The site on this antibiotic biosynthesis monooxygenase poses a mixed chemical problem. Leucines and a phenylalanine lie among charged helical side chains, next to a loop with exposed backbone groups. A minibinder has to cover the nonpolar surface while replacing the hydrogen bonds that the polar groups would otherwise make with water.

Target sequence: MSIVVVATAFPVPEHRAEVIAAFEEAITRVHDEPGVERYALHEGPDRLVMIEEYESAEARSEHLKGKALGDLRSALEGKLSSALDVQVLTPHPAGDPQKGAL

Starting binder, 90 residues: SAAAGFSPAELAEIDAEAEALFREEVAAARAGRPSLIEGFKHDAEIFKRDPLRTLSRFERLYAERKGSLSPREQYVYERFIDFFLEEYGL

Here is the predicted structure of the unmutated complex.
Amino acid sequence: MSIVVVATAFPVPEHRAEVIAAFEEAITRVHDEPGVERYALHEGPDRLVMIEEYESAEARSEHLKGKALGDLRSALEGKLSSALDVQVLTPHPAGDPQKGAL
Amino acid sequence: SAAAGFSPAELAEIDAEAEALFREEVAAARAGRPSLIEGFKHDAEIFKRDPLRTLSRFERLYAERKGSLSPREQYVYERFIDFFLEEYGL
Repeated sequence: MSIVVVATAFPVPEHRAEVIAAFEEAITRVHDEPGVERYALHEGPDRLVMIEEYESAEARSEHLKGKALGDLRSALEGKLSSALDVQVLTPHPAGDPQKGAL
Repeated sequence: SAAAGFSPAELAEIDAEAEALFREEVAAARAGRPSLIEGFKHDAEIFKRDPLRTLSRFERLYAERKGSLSPREQYVYERFIDFFLEEYGL
């Protein structure tokens, strides 16, 4: 069963560019992980949001244990102003298949 | 999962224990109370800003102690790490 994750990071302003670069490096590696359907960075004025989709809970579990995320965790150390906000969601497709689903 | 040798009932008990341990760790860290995990010290200010750094400290402690833990204790701590990653993982 597919899993959608919306993960929000709040970078310390002085480190925002470094945090973006760390996410960009992680993205290229995560896209090669089996079962990752989406791993996409979004910017807000004071936050960065990763919107993610995994084909299964097992695929997400493997991602969470993977080297790409481990390296990302190390790269972000000391550069965030508050805890990550992670929302794990179940898809609820509705309406037009392209507009009402990811 | 390194769950070999546990019945489904034992796995459910271990999962419940690990989840409870994780929830208490989060509550203790937020409130500035000591961790219930023997030998583990969290820093409330670090946890508030960077809970994955707190996890990395726990993972180092676990790696040092793993060989001296029973298989059940190992699985509880591995499930604890899983709950932590699920809560805070990117």

All structures here are computed, and each effect reflects how a modelled interface is rated, not a measurement. Every step mutates the reference, meaning the best design so far. Residues belong to the binder unless marked as the target's.

## Step 1: Positions 48, 85 and 89

Lys48Ala/Leu85Asp/Gly89Leu alters a lysine paired backbone to backbone with target Ala83, a leucine resting on target Leu64, and a glycine that only grazes the target. The variant ranks lower and has no reliable placement. Putting a charge against leucine is a plausible cost, but the three effects cannot be separated.

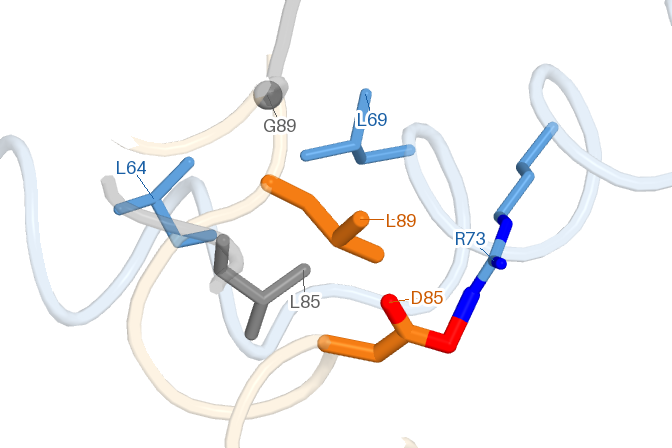
Gly89Leu and Leu85Asp near target Leu64, Leu69 and Arg73, with old side chains gray, new ones orange and target residues blue. Only one of the repeated predictions is pictured each time, with dashes for its possible hydrogen bonds; a bond that most other predictions lack is treated as absent in the text.

## Step 2: Position 51

Pro51Leu replaces the proline that starts helix 3 and sits against target Ala83. This is predicted to weaken binding, and the docking becomes uncertain. The compact ring may both fit the contact and organize the start of the helix.

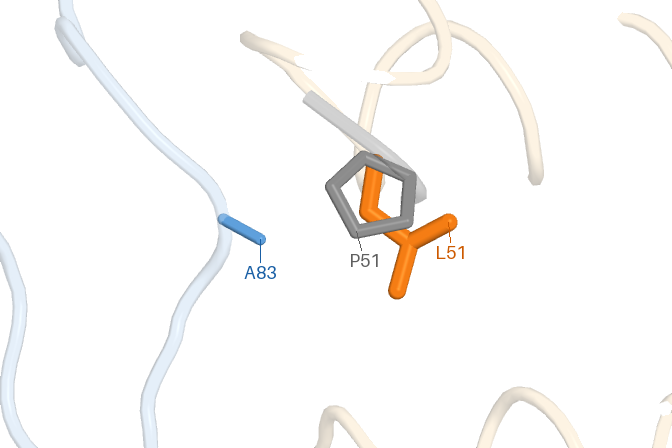
Pro51Leu beside target Ala83.

## Step 3: Position 50

Asp50Gln changes a loop residue that hydrogen bonds to the backbone of target Gly78. It is expected to reduce affinity. No clear binding mode emerges, but a neutral amide may be a poorer partner for this backbone than a carboxylate.

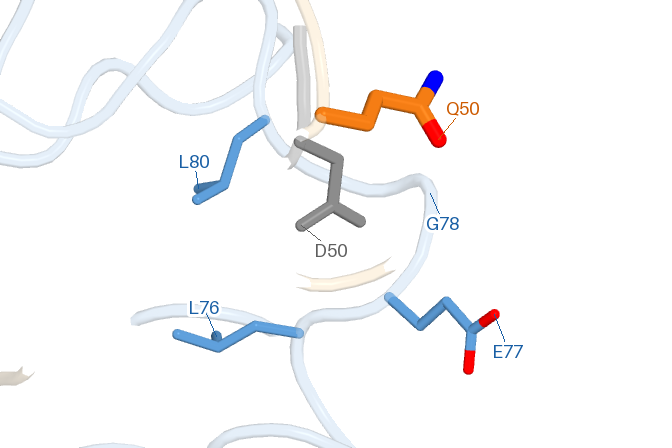
Asp50Gln with target Leu76, Glu77, Gly78 and Leu80.

## Step 4: Positions 49, 50 and 54

In Arg49Thr/Asp50Asn/Thr54Tyr, the outgoing arginine and aspartate hydrogen bond to the target backbone at Ser81 and Gly78, respectively, while Thr54 has no lasting contact. The combination is predicted to diminish binding, leaving the complex poorly defined. Losing the charge at 50 would echo step 3, though either other mutation could contribute.

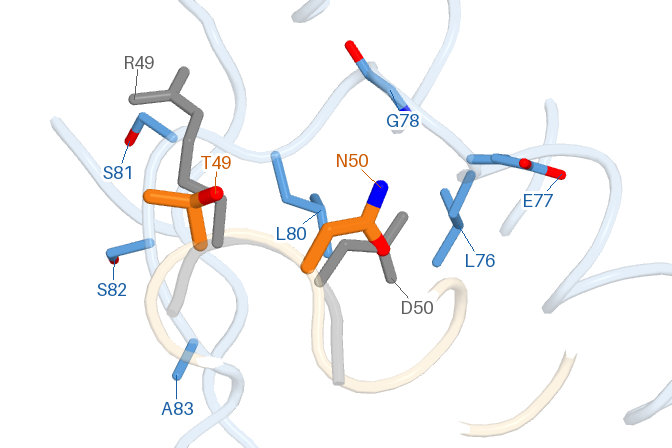
Arg49Thr and Asp50Asn near target Gly78, Ser81 and Ala83.

## Step 5: Position 48

Lys48Arg exchanges basic side chains where helix 2 bonds to the backbone of target Ala83. The ranking hardly moves, and the lysine stays. The bond persists, probably because it uses only main-chain atoms, and Leu85 picks up a contact with target Arg73.

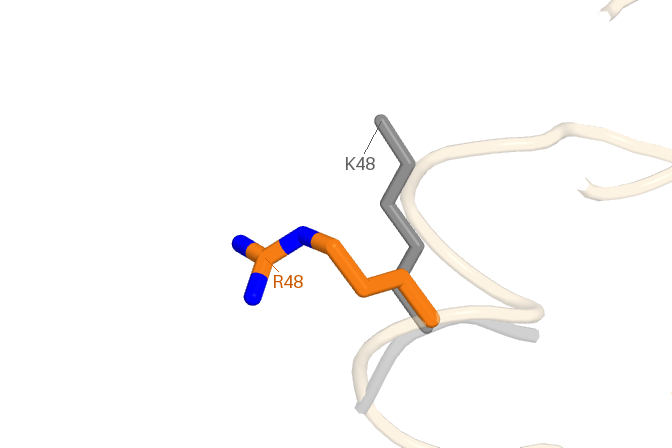
A close view of Lys48Arg.

## Step 6: Positions 48, 52 and 86

Lys48Tyr/Leu52Val/Glu86Asp involves the same lysine, a leucine touching target Arg73 and Leu84, and a glutamate whose backbone bonds to target Arg60. Together they rank lower. Without a dependable model of the complex, neither the added ring nor either shortened side chain can be singled out.

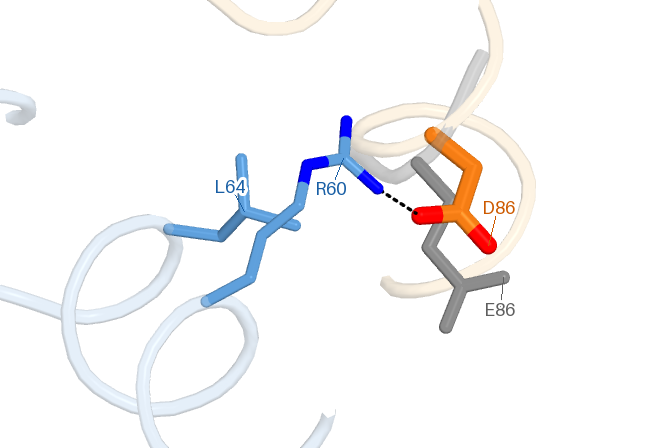
Glu86Asp near target Arg60 and Leu64.

## Step 7: Position 49

Arg49Thr alone removes the side chain that lies on target Ser81 and bonds to its backbone. Predicted binding is about the same, so the reference stands. Threonine loses the bond but touches target Ser81 and Ser82, and Leu85 again reaches target Arg73. The trouble in step 4 therefore probably involves its other mutations.

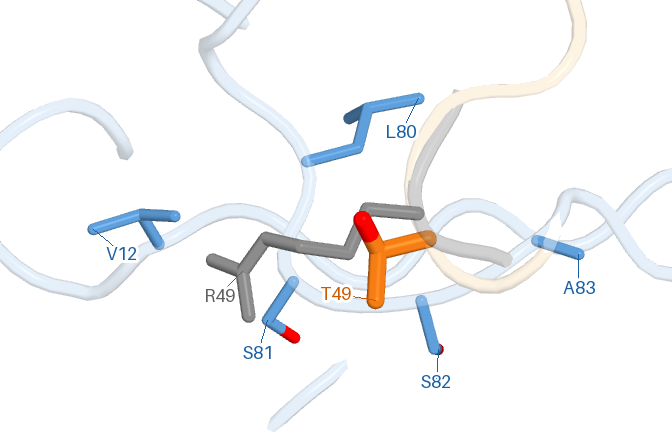
Arg49Thr alongside target Ser81, Ser82 and Ala83.

## Step 8: Positions 50, 86 and 87

Asp50Thr/Glu86Asp/Glu87Asp changes the hydrogen-bond partners of target Gly78 and Arg60, plus a glutamate that brushes target Val86. The set is expected to reduce affinity and yields no trustworthy arrangement. A neutral residue at 50 is again a suspect, as is Glu86Asp, shared with step 6.

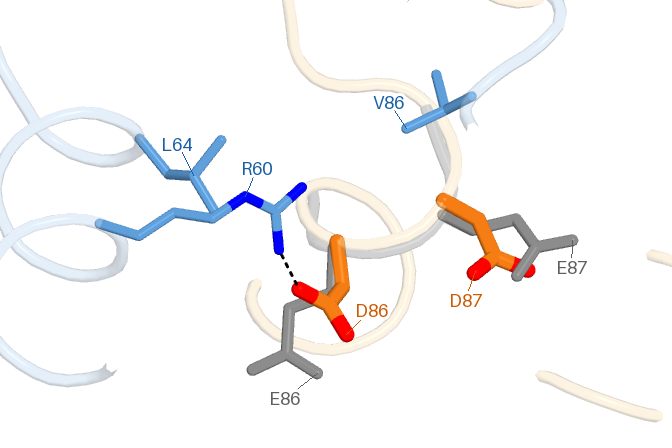
Glu86Asp and Glu87Asp with target Arg60, Leu64 and Val86.

## Step 9: Position 87

Glu87Asp by itself shortens the helix 4 residue that skims target Val86. It ranks about level and is not kept. That contact stays marginal. Elsewhere, Arg49 gains a backbone bond with target Ala83 and Leu85 meets target Arg73, while Arg53 stops packing against target Glu77. This mutation alone seems unlikely to explain step 8.

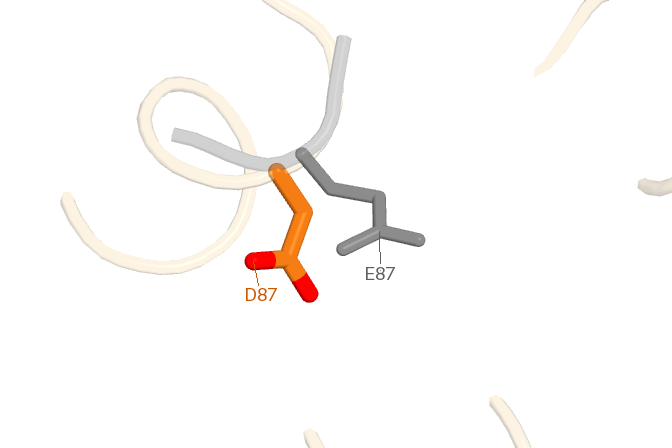
A close view of Glu87Asp.

## Step 10: Position 50

Asp50Glu adds one methylene to the acid bonded to target Gly78. This is predicted to strengthen binding, and the variant becomes the reference. Glutamate keeps the hydrogen bond and also presses against that glycine, while Arg49 gains a backbone bond with target Ala83. Leu52 loses its contact with target Leu84, and Arg53 its salt bridge to target Glu77. Since the similarly sized glutamine ranks lower, the benefit probably needs both reach and charge.

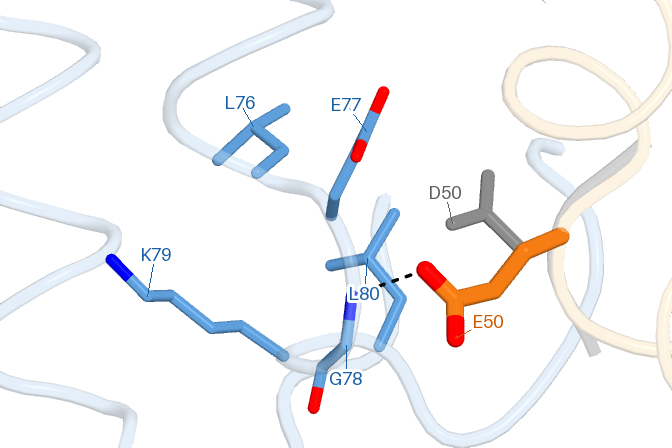
Asp50Glu beside target residues Leu76 through Leu80.

## Step 11: Position 48

Lys48Arg returns, now alongside Glu50, at the backbone link to target Ala83. Expected affinity is essentially unchanged, and the mutation is dropped. The link again survives, suggesting that either basic residue serves.

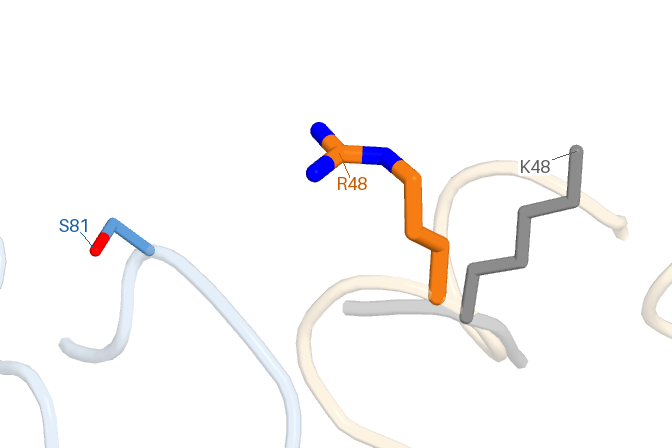
Lys48Arg near target Ser81.

## Step 12: Positions 51, 53 and 86

Pro51Met/Arg53Leu/Glu86Trp puts hydrophobic side chains in place of residues contacting target Ala83, Glu77 and Arg60, respectively. The trio is predicted to weaken binding, and its contacts cannot be read reliably. Losing the proline may matter, as in step 2, and nonpolar groups may suit the two charged neighbors poorly.

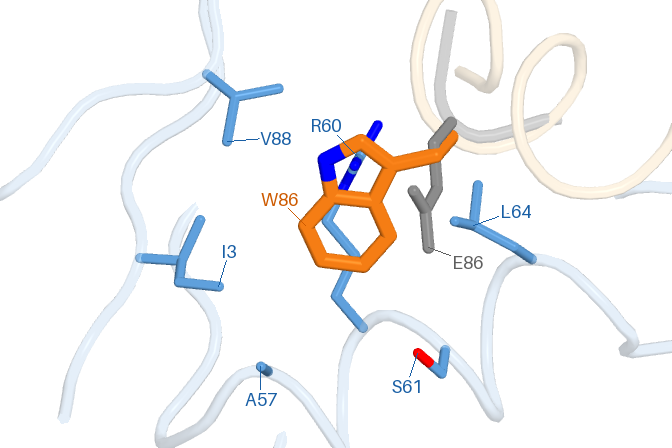
Glu86Trp with target Arg60, Ser61, Leu64 and Val88.

## Step 13: Position 87

Glu87His swaps the acid at the edge of target Val86 for an imidazole. The variant ranks about even, leaving the reference in place. Histidine makes equally faint contact, which fits a peripheral, tolerant position.

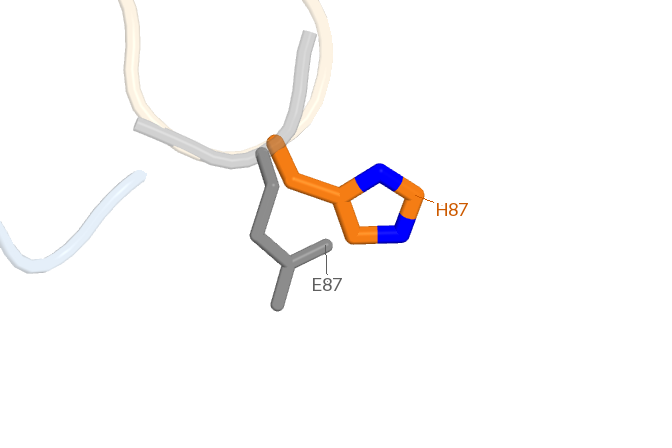
A close view of Glu87His.

## Step 14: Position 53

Arg53His replaces the helix 3 arginine lying against target Glu77. It is predicted to diminish binding. Histidine keeps that contact and even adds a hydrogen bond to the glutamate, so the contacts do not explain the result. A full positive charge may be useful here even without a direct salt bridge.

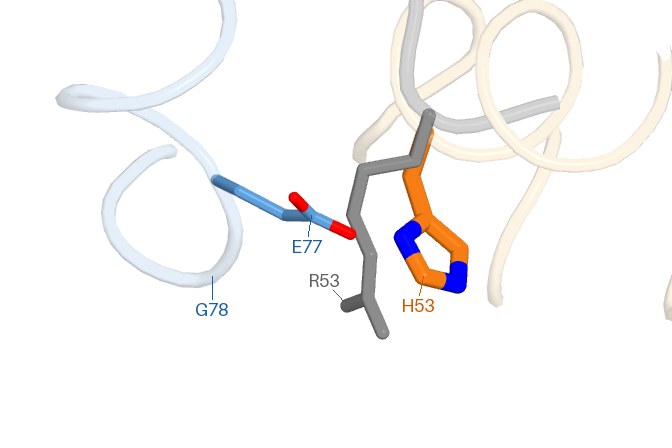
Arg53His with target Glu77 and Gly78.

## Step 15: Position 85

Leu85Phe enlarges the helix 4 residue seated on target Leu64. The design ranks far lower, with no convincing bound structure. Phenylalanine is also hydrophobic, so shape is the likely problem: its rigid ring may not fit between the helices.

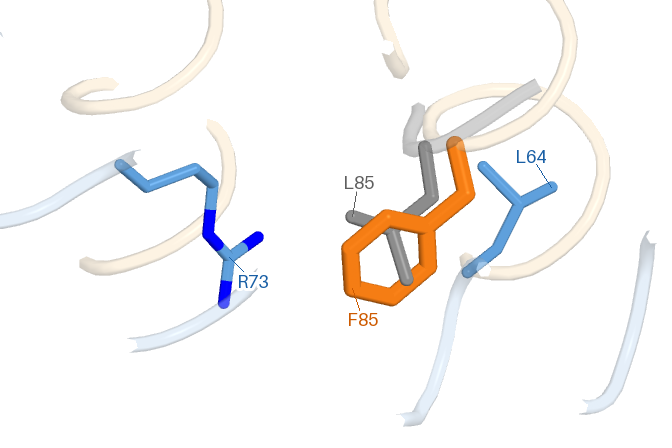
Leu85Phe near target Leu64 and Arg73.

## Step 16: Positions 46, 75 and 90

Ile46Leu/Tyr75Arg/Leu90Pro combines two positions lacking steady target contact with the C-terminal residue. Leu90 nestles against target Phe23, Leu72 and Leu84, and in the current reference its backbone bonds to target Tyr39 and His63. The combination is expected to enhance affinity, and all three mutations are carried forward.

Proline keeps both bonds and touches target Phe23, Leu69 and Leu84, while Leu46 and Arg75 remain off the interface. Leu52 loses contact with target Arg73, and the salt bridge from Asp82 to target Lys65 disappears. A stiffer terminus may settle into this hydrophobic patch at less entropic cost, but the other two mutations could act through the fold.

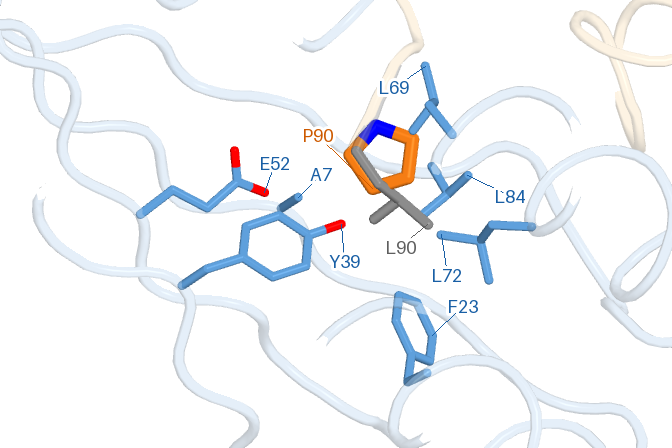
Leu90Pro among target Phe23, Tyr39, Leu69, Leu72 and Leu84.

## Step 17: Position 36

Leu36Pro changes a loop residue with no consistent target contact. It is predicted to boost binding and joins the reference. Proline makes no steady contact either, so any explanation is indirect: it may stiffen the loop and help position the helices.

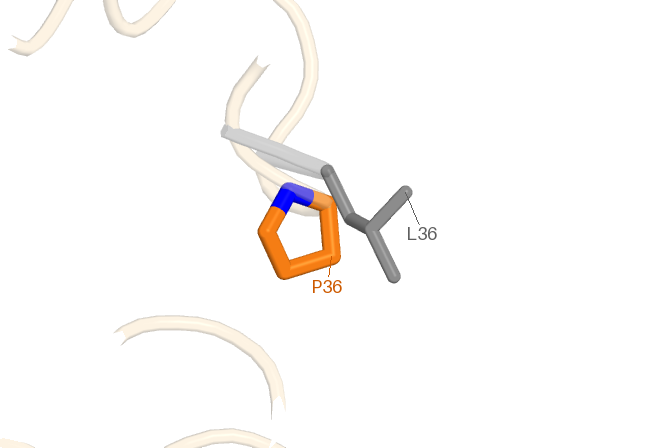
A close view of Leu36Pro.

## What the predictions favor

The best design comes from step 17. It carries Leu36Pro/Ile46Leu/Asp50Glu/Tyr75Arg/Leu90Pro, ranks far higher than the start and has a confidently modelled interface.

Final sequence: SAAAGFSPAELAEIDAEAEALFREEVAAARAGRPSPIEGFKHDAELFKREPLRTLSRFERLYAERKGSLSPREQRVYERFIDFFLEEYGP

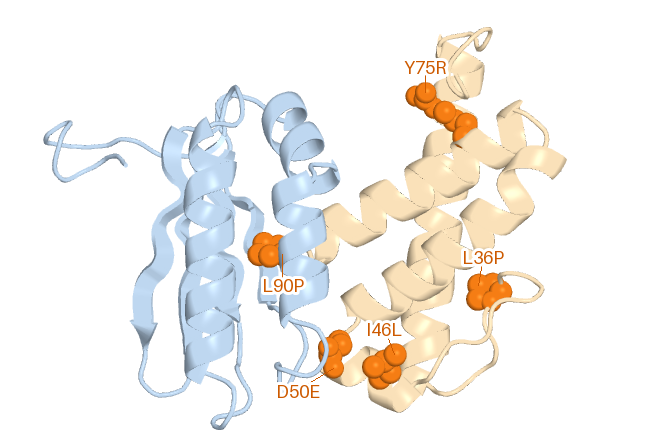
The whole final complex, with the target pale blue, the binder pale orange and side chains that differ from the start as orange spheres.

Along the target's loop, the predictions favor backbone recognition. Positions 48 and 49 bond through their main chains to target Ala83, Pro51 rests on that alanine, and glutamate is the preferred residue tried at 50 for reaching target Gly78. Arginine is favored over histidine at 53, beside target Glu77. Leu55, Ser56 and Glu59 engage target Arg73 by packing, a hydrogen bond and a salt bridge, although no step tests them.

Near the C-terminus, the models favor leucine at 85 against target Leu64 and Arg73, with the backbone of Glu86 bonded to target Arg60. Position 90 offers a nonpolar side chain, proline in the best design, to the patch around target Phe23, and its backbone to target Tyr39 and His63. Away from the interface, proline is favored at 36.

The predictions argue against a neutral residue at 50, replacing Pro51, and phenylalanine at 85. Aspartate at 85 and substitutions at 86 are suspect only from combined mutations, whereas Arg48, Thr49 and either Asp87 or His87 appear tolerated.